Researcher: The target is a MoaD/ThiS family protein from Bacillota.

Target sequence: MITVKIFGTFRLDSGLKQMQADVKTAKELYPLIMDEVKRIDPNTKLTIKDVKGCILSRGGKQISPSTRLDDGDVICLVPAVAGG
Starting binder sequence: SEELREALREFAYVLRTYRTSNPPLREVMAEFNESEFYRKLRKGEVSVEEIYDFLRDYKRSLERLVEENPKDSREARALIEEIDEELEEFDRSQ

Every structure discussed here is modelled, and each effect on binding rests on a computed score of the interface, not on an experiment. The first variant carries one substitution, R19K, in the loop after the binder's helix 1. How does it fare?

Modeller: It is predicted to be harmless, with binding about level with the parent sequence, which therefore stays as it is. R19 only grazes the target's V81 and A82, while K19 packs against V81. Both side chains are long and positively charged, which probably explains the small effect. The modelled pose also shifts. The binder's E10 trades a hydrogen bond to the backbone of the target's G59 for one to S57 and now packs on C76, but Y18 loses its packing on F7 and R74 its salt bridge with D13. These gains and losses seem to balance.

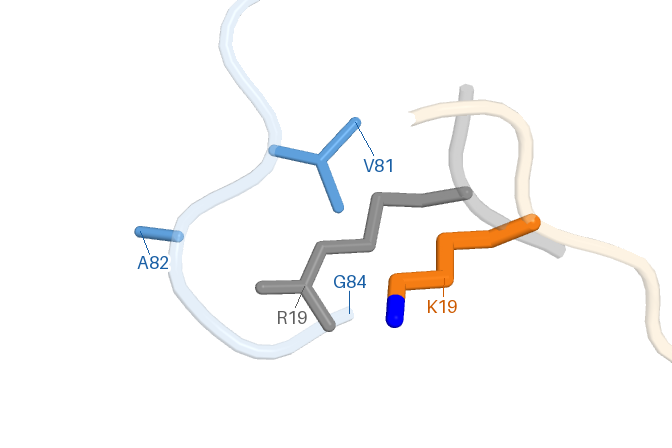
R19K on the binder, with the old side chain in grey, the new one in orange and the target's V81, A82 and G84 in blue. In every panel, a dashed line is a polar contact in that particular model; the discussion ignores those that don't recur across predictions.

Researcher: Next, a different residue at the same loop position, R19M, together with R74K in helix 5. What happens?

Modeller: The pair is predicted to weaken binding, so neither substitution is kept. In the parent sequence, R74 packs on the target's L12 and forms a salt bridge with D13, while R19 makes only light contact with V81 and A82. With both changes in place, the model finds no placement it can trust, so there are no new contacts to compare. Methionine gives up the positive charge at 19, whereas lysine keeps it at 74. The variant can't show which change does the damage.

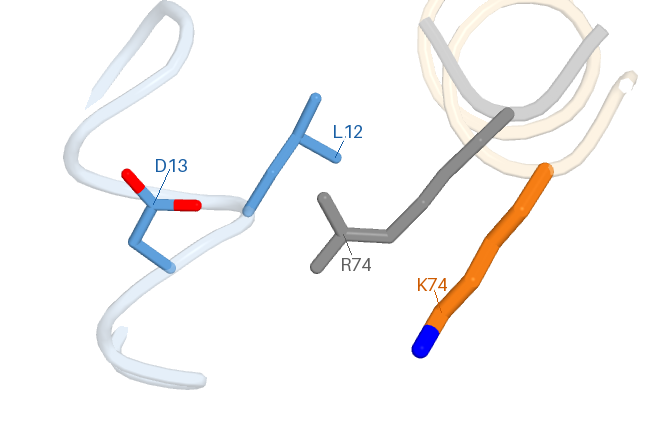
R74K in helix 5 of the binder, beside the target's L12 and D13.

Researcher: Now a single substitution one residue further along helix 5: E75D. Both side chains are acidic. Does the swap matter?

Modeller: Yes, it is predicted to be harmful, and E75 stays. That residue has only a slight contact with the target's T9, and the model no longer settles on a reliable pose once aspartate replaces it. Aspartate has the same charge but is shorter, so it may reach T9 less securely. With so light a contact at the outset, that is a tentative reading.

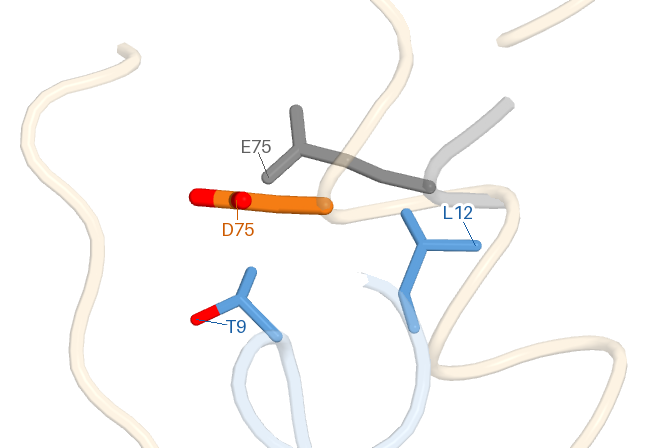
E75D in helix 5 of the binder, with the target's T9 and L12.

Researcher: The next variant has three substitutions: T17L at the end of helix 1, Y18S in the loop beside it, and A78V in helix 5. What is the verdict?

Modeller: Together they are predicted to strengthen binding, and all three enter the parent sequence. T17 brushes the target's V78; L17 lightly touches I55, S57 and V78. Y18 packs on F7, whereas S18 has only slight contact with V78 and P79. In helix 5, A78 packs on L12, and V78 packs on both G8 and L12. The binder's E82 also gains a salt bridge with the target's R11. The larger nonpolar side chains at 17 and 78 plausibly make up for the lost tyrosine contact, but the three effects aren't separated.

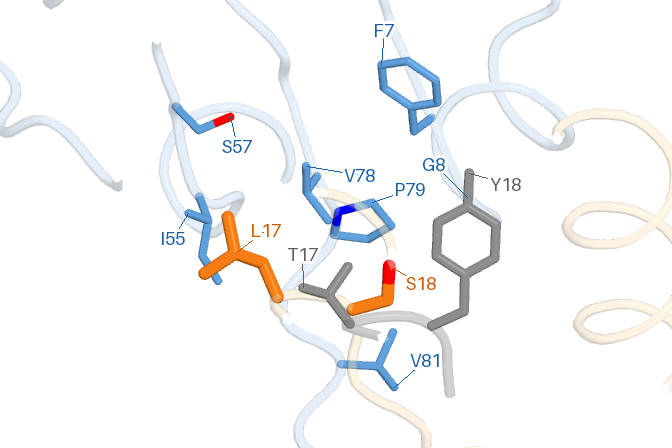
T17L and Y18S on the binder, near the target's F7, G8, I55, S57, V78, P79 and V81.

Researcher: With that new parent sequence, what does E75D do when tried again on its own?

Modeller: It is again predicted to weaken binding, so glutamate remains. E75 now packs properly on the target's T9, but the aspartate version still yields no dependable pose. The shorter acid may again hold this contact less well, though without a trusted structure the cause can't be seen directly.

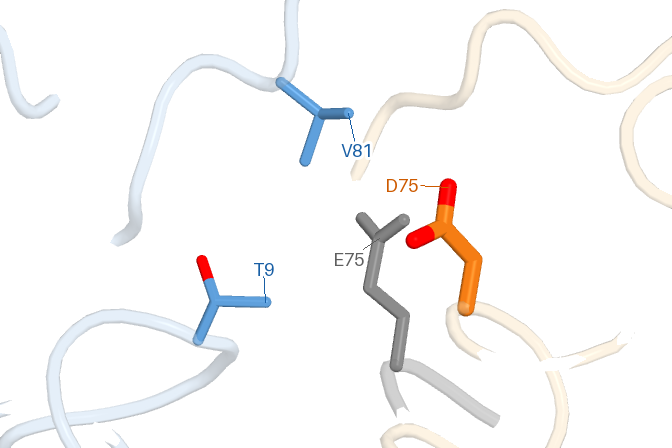
E75D in the updated binder, with the target's T9 and V81.

Researcher: Moving to helix 1, the next variant is F11L, an aromatic side chain exchanged for a smaller nonpolar one. Is the aromatic ring needed?

Modeller: Apparently not: this substitution is predicted to be helpful, and L11 joins the parent sequence. F11 packs on the target's F7, while L11 makes only light contact with it. Its neighbour E10, however, gains a salt bridge with the target's K5. That pairing of opposite charges may be worth more than the aromatic packing given up.

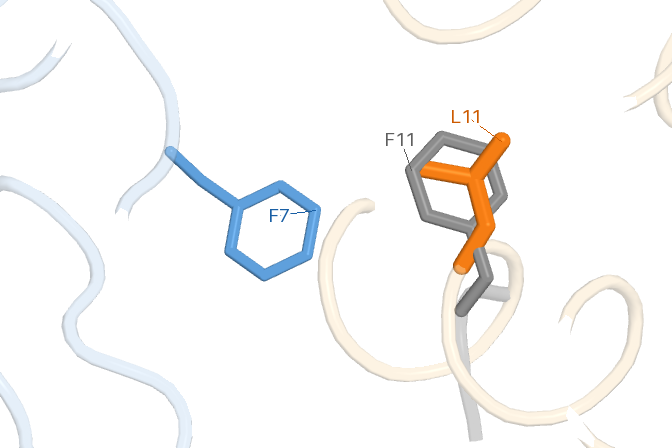
F11L in helix 1 of the binder, facing the target's F7.

Researcher: What about E10D in helix 1, T20Y in the following loop and E82A in helix 5, all in one variant?

Modeller: That combination is predicted to be very harmful, and none of it is carried forward. In the parent sequence, E10 packs on the target's C76 and forms the salt bridge with K5. T20 just reaches V81. E82 does more: it packs on F7 and R11, pairs its charge with R11, and makes a side-chain hydrogen bond to the backbone of G8. The variant has no pose firm enough to read. Alanine can offer neither the charge nor the hydrogen bond of E82, a likely part of the loss, but the other two substitutions may share the blame.

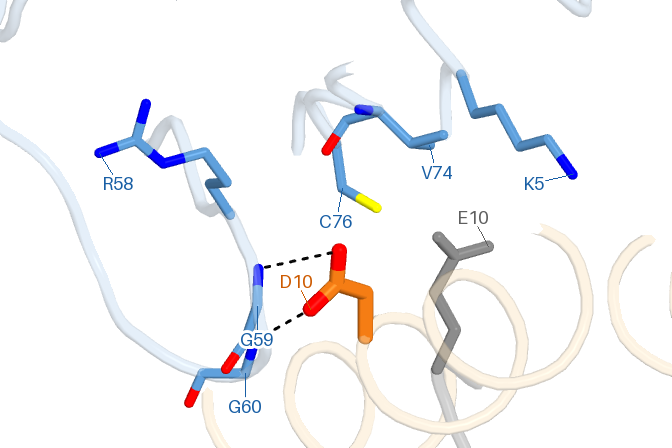
E10D in helix 1 of the binder, near the target's K5, R58, G59, G60, V74 and C76.

Researcher: Another triple, this time entirely in helix 5: R74H, V78I and E85I. How does it compare?

Modeller: It is predicted to weaken binding by a wide margin, so the parent sequence is unchanged. There, R74 packs on the target's L12 and forms a salt bridge with D13, V78 packs on G8 and L12, and E85 forms salt bridges with R11 and K17. None of these contacts can be followed into the variant, whose pose is too uncertain. Isoleucine at 85 has no charge to offer two basic target residues, which probably hurts. How much H74 or I78 contributes remains open.

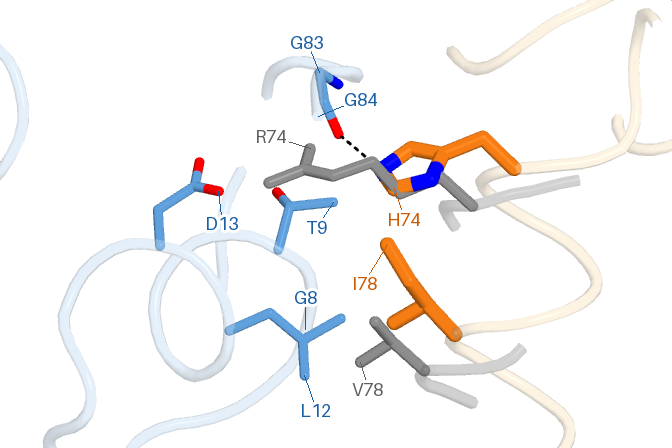
V78I and R74H in helix 5 of the binder, with the target's G8, T9, L12, D13, G83 and G84.

Researcher: R19K returns here, now paired with R42D in helix 3. Does the pair change anything?

Modeller: It is predicted to be helpful, and both substitutions enter the parent sequence. R19 packs on the target's A80, and so does K19. Position 42 has no steady contact with the target before or after, even though its charge is reversed. The contacts therefore don't explain the gain. R19K alone was neutral in an earlier parent sequence, but that doesn't prove R42D is responsible, since the surroundings have changed.

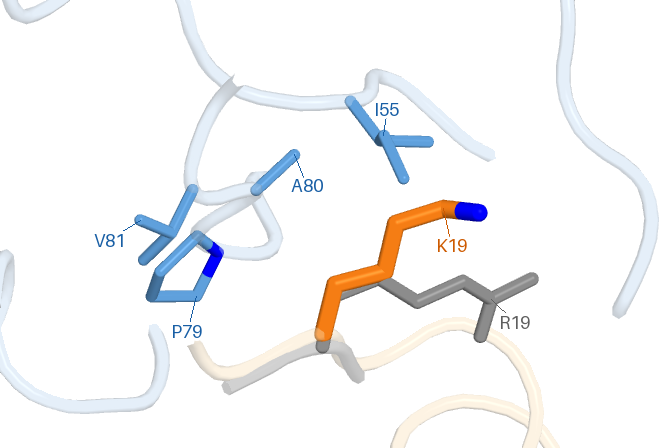
R19K on the binder, near the target's I55, P79, A80 and V81.

Researcher: Position 74 again, this time alone: R74Q. What does losing the charge do?

Modeller: The substitution is predicted to weaken binding, and R74 stays. Here the pose is clear enough to compare. Both R74 and Q74 pack on the target's L12, but only arginine forms the salt bridge with D13. Glutamine is polar yet uncharged, so the missing charge pairing is the likeliest reason for the drop.

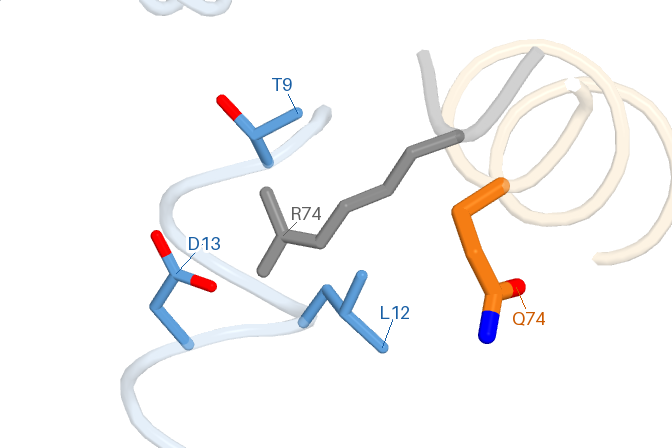
R74Q in helix 5 of the binder, with the target's T9, L12 and D13.

Researcher: Next is a pair: R16E in helix 1, which reverses a charge, and E75D in helix 5. What is predicted?

Modeller: A large loss: the pair is predicted to be very harmful, and the parent sequence keeps R16 and E75. R16 only skims the target's G60, while E75 packs on T9. No trustworthy pose emerges for the variant. E75D was harmful alone in two earlier parent sequences, so it may contribute here, but the cost of the charge reversal at 16 can't be read from this result.

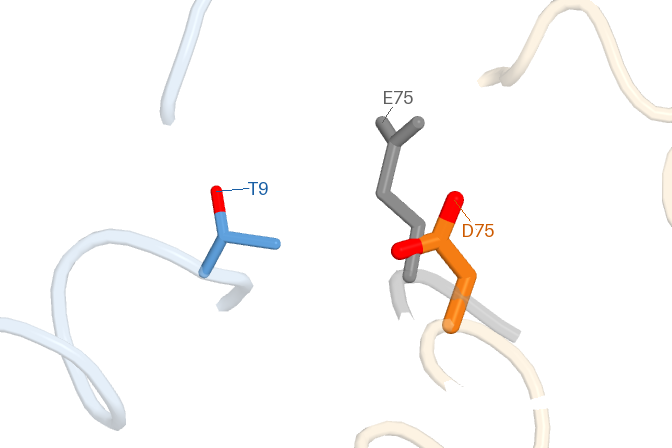
E75D in helix 5 of the binder, beside the target's T9.

Researcher: E75D also appears in the next variant, with S73A and L79R, all in helix 5. What happens in this company?

Modeller: This variant is predicted to strengthen binding, and all three substitutions are carried forward. D75 packs on the target's T9 just as E75 does, so the shorter acid can hold that contact in this setting. Positions 73 and 79 have no steady target contact before or after. Elsewhere, the binder's K19 gains packing on V81, while V78 loses its packing on L12. These modest exchanges don't clearly account for the improvement, and it belongs to the trio, not to aspartate alone.

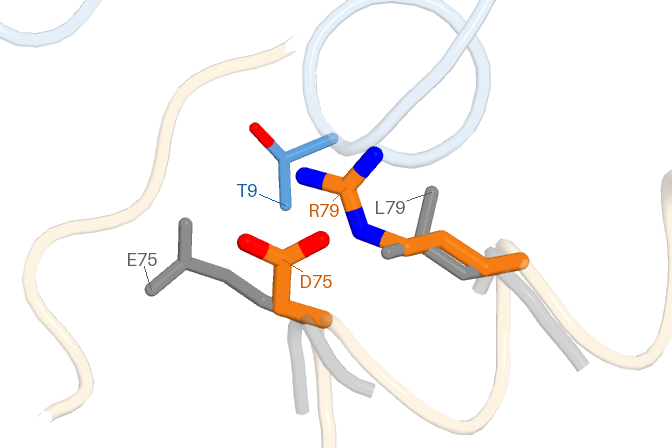
E75D and L79R in helix 5 of the binder, with the target's T9.

Researcher: Further along helix 5, what does E89K do by itself?

Modeller: It is predicted to be helpful and becomes part of the parent sequence. Neither E89 nor K89 makes steady contact with the target, and no other contact changes. The substitution turns a negative charge into a positive one, but the contacts give no reason for its benefit.

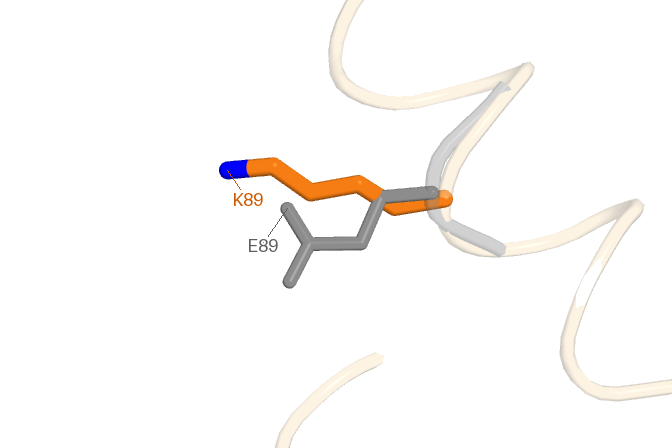
E89K in helix 5 of the binder, with no target residue close enough to be drawn.

Researcher: And D72E, in the loop before helix 5?

Modeller: It is predicted to make no real difference, so D72 remains. Neither acid steadily touches the target. Glutamate preserves the charge and adds only a little length, which fits the neutral result.

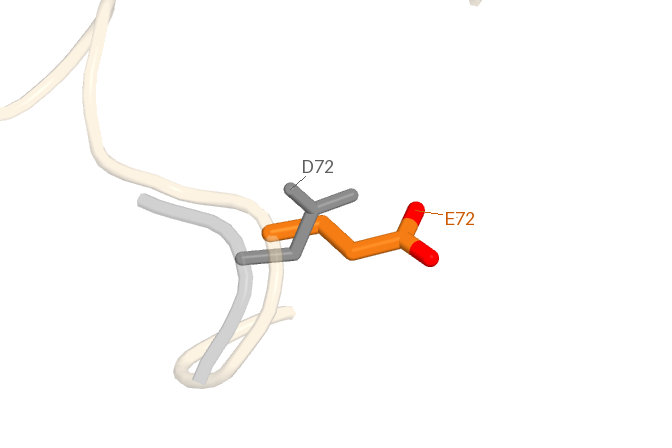
D72E in the loop before helix 5 of the binder, with no target residue close enough to be drawn.

Researcher: Position 16 in helix 1 comes up again, alone and with its charge kept: R16K. Is it tolerated?

Modeller: It is; the substitution is predicted to be harmless, though it brings no gain and isn't adopted. R16 makes a slight contact with the target's G60, and K16 makes no steady contact at all. Losing so faint a touch seems to cost little while the positive charge is retained.

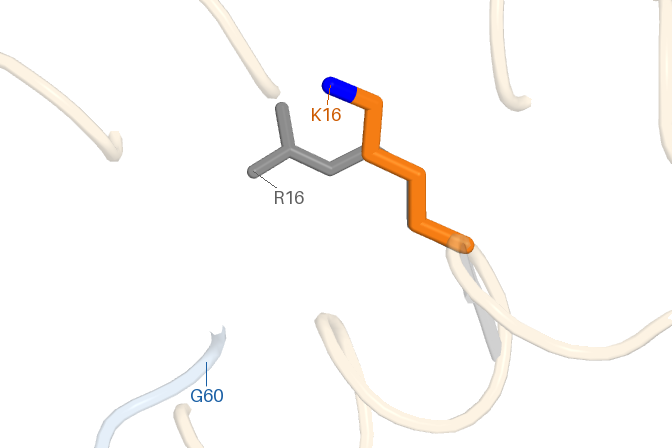
R16K in helix 1 of the binder, near the target's G60.

Researcher: Two helix 1 positions are now revisited together: L11F, which restores the original aromatic residue, and L17V. What is the outcome?

Modeller: The pair is predicted to weaken binding severely, and both leucines stay. At 11, leucine and phenylalanine alike pack on the target's F7. At 17 the contrast is greater: L17 lightly touches I55, S57, G60, K61, Q62, V78 and P79, whereas V17 packs on V78 alone. Valine is smaller, so it probably covers less of this surface. F11 may add to the loss, as the two changes aren't tested apart.

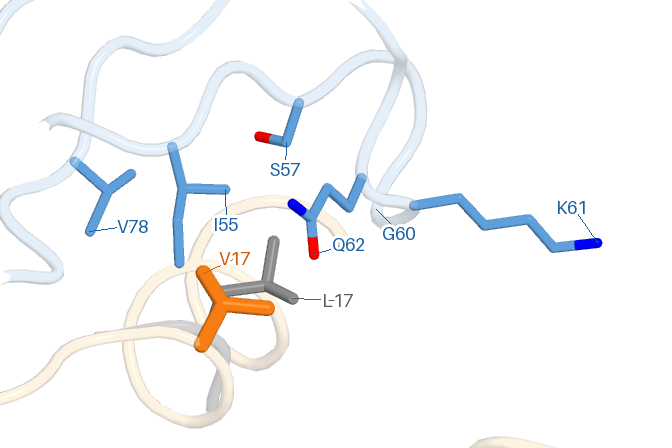
L17V in helix 1 of the binder, with the target's I55, S57, G60, K61, Q62 and V78.

Researcher: The next variant combines Y52K and L65F in helix 4 with D72E in the loop before helix 5. How does it do?

Modeller: It is predicted to be harmful, and the parent sequence stands. None of the three positions steadily touches the target, before or after. The one listed change is that the binder's E10 no longer packs on K5, which hardly explains the result. D72E was neutral alone in this same parent sequence, so suspicion falls on Y52K, L65F or the combination.

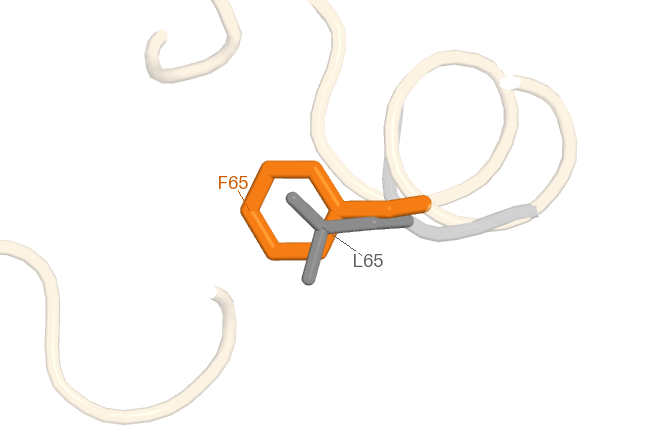
L65F in helix 4 of the binder, with no target residue close enough to be drawn.

Researcher: Which sequence is best overall, then?

Modeller: The parent sequence that includes E89K. It is predicted to bind far more strongly than the starting design, and its modelled interface is confident. Whether it binds in reality is unknown.

Final binder sequence: SEELREALRELAYVLRLSKTSNPPLREVMAEFNESEFYRKLDKGEVSVEEIYDFLRDYKRSLERLVEENPKDARDARVRIEEIDEELEKFDRSQ

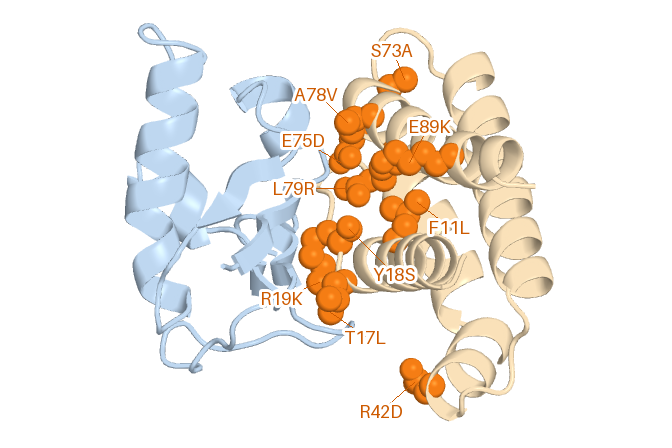
The whole final complex, with the target in pale blue, the binder in pale orange and the side chains that differ from the start as orange spheres.

Researcher: What does this target want from a binder?

Modeller: The predictions favor two helices joined in purpose: helix 1 and its following loop cover the nonpolar patch, while helix 5 supplies most of the charge pairing.

On helix 1, an acid at 10 suits the target's K5, and glutamate also packs on C76. Leucine is favored over phenylalanine at 11, where it meets F7. V14, never varied, packs on F7, C76 and V78. Leucine at 17 looks better than the smaller valine, although that comparison also involved position 11. In the loop, K19 packs on A80 and V81 and forms a backbone-to-backbone hydrogen bond with P79; lysine is at least as acceptable as arginine there.

On helix 5, arginine at 74 is the clearest charge requirement, because glutamine keeps the packing on L12 but loses both the salt bridge with D13 and predicted strength. Even so, the first variant lost that salt bridge at no net cost, so it isn't decisive in every pose. Acids at 82 and 85 suit the basic R11 and K17, and E82 also reaches F7 and the backbone of G8. Valine at 78 packs on G8. At 75, an acid packs on T9, but the choice between glutamate and aspartate depends on its surroundings.

The predictions advise against neutral replacements at 74 and, less certainly, at 82 and 85, where the losses came in combinations. They also caution against judging a position by contact alone: E89K helps without touching the target, and changes in helix 4 may hurt without touching it either.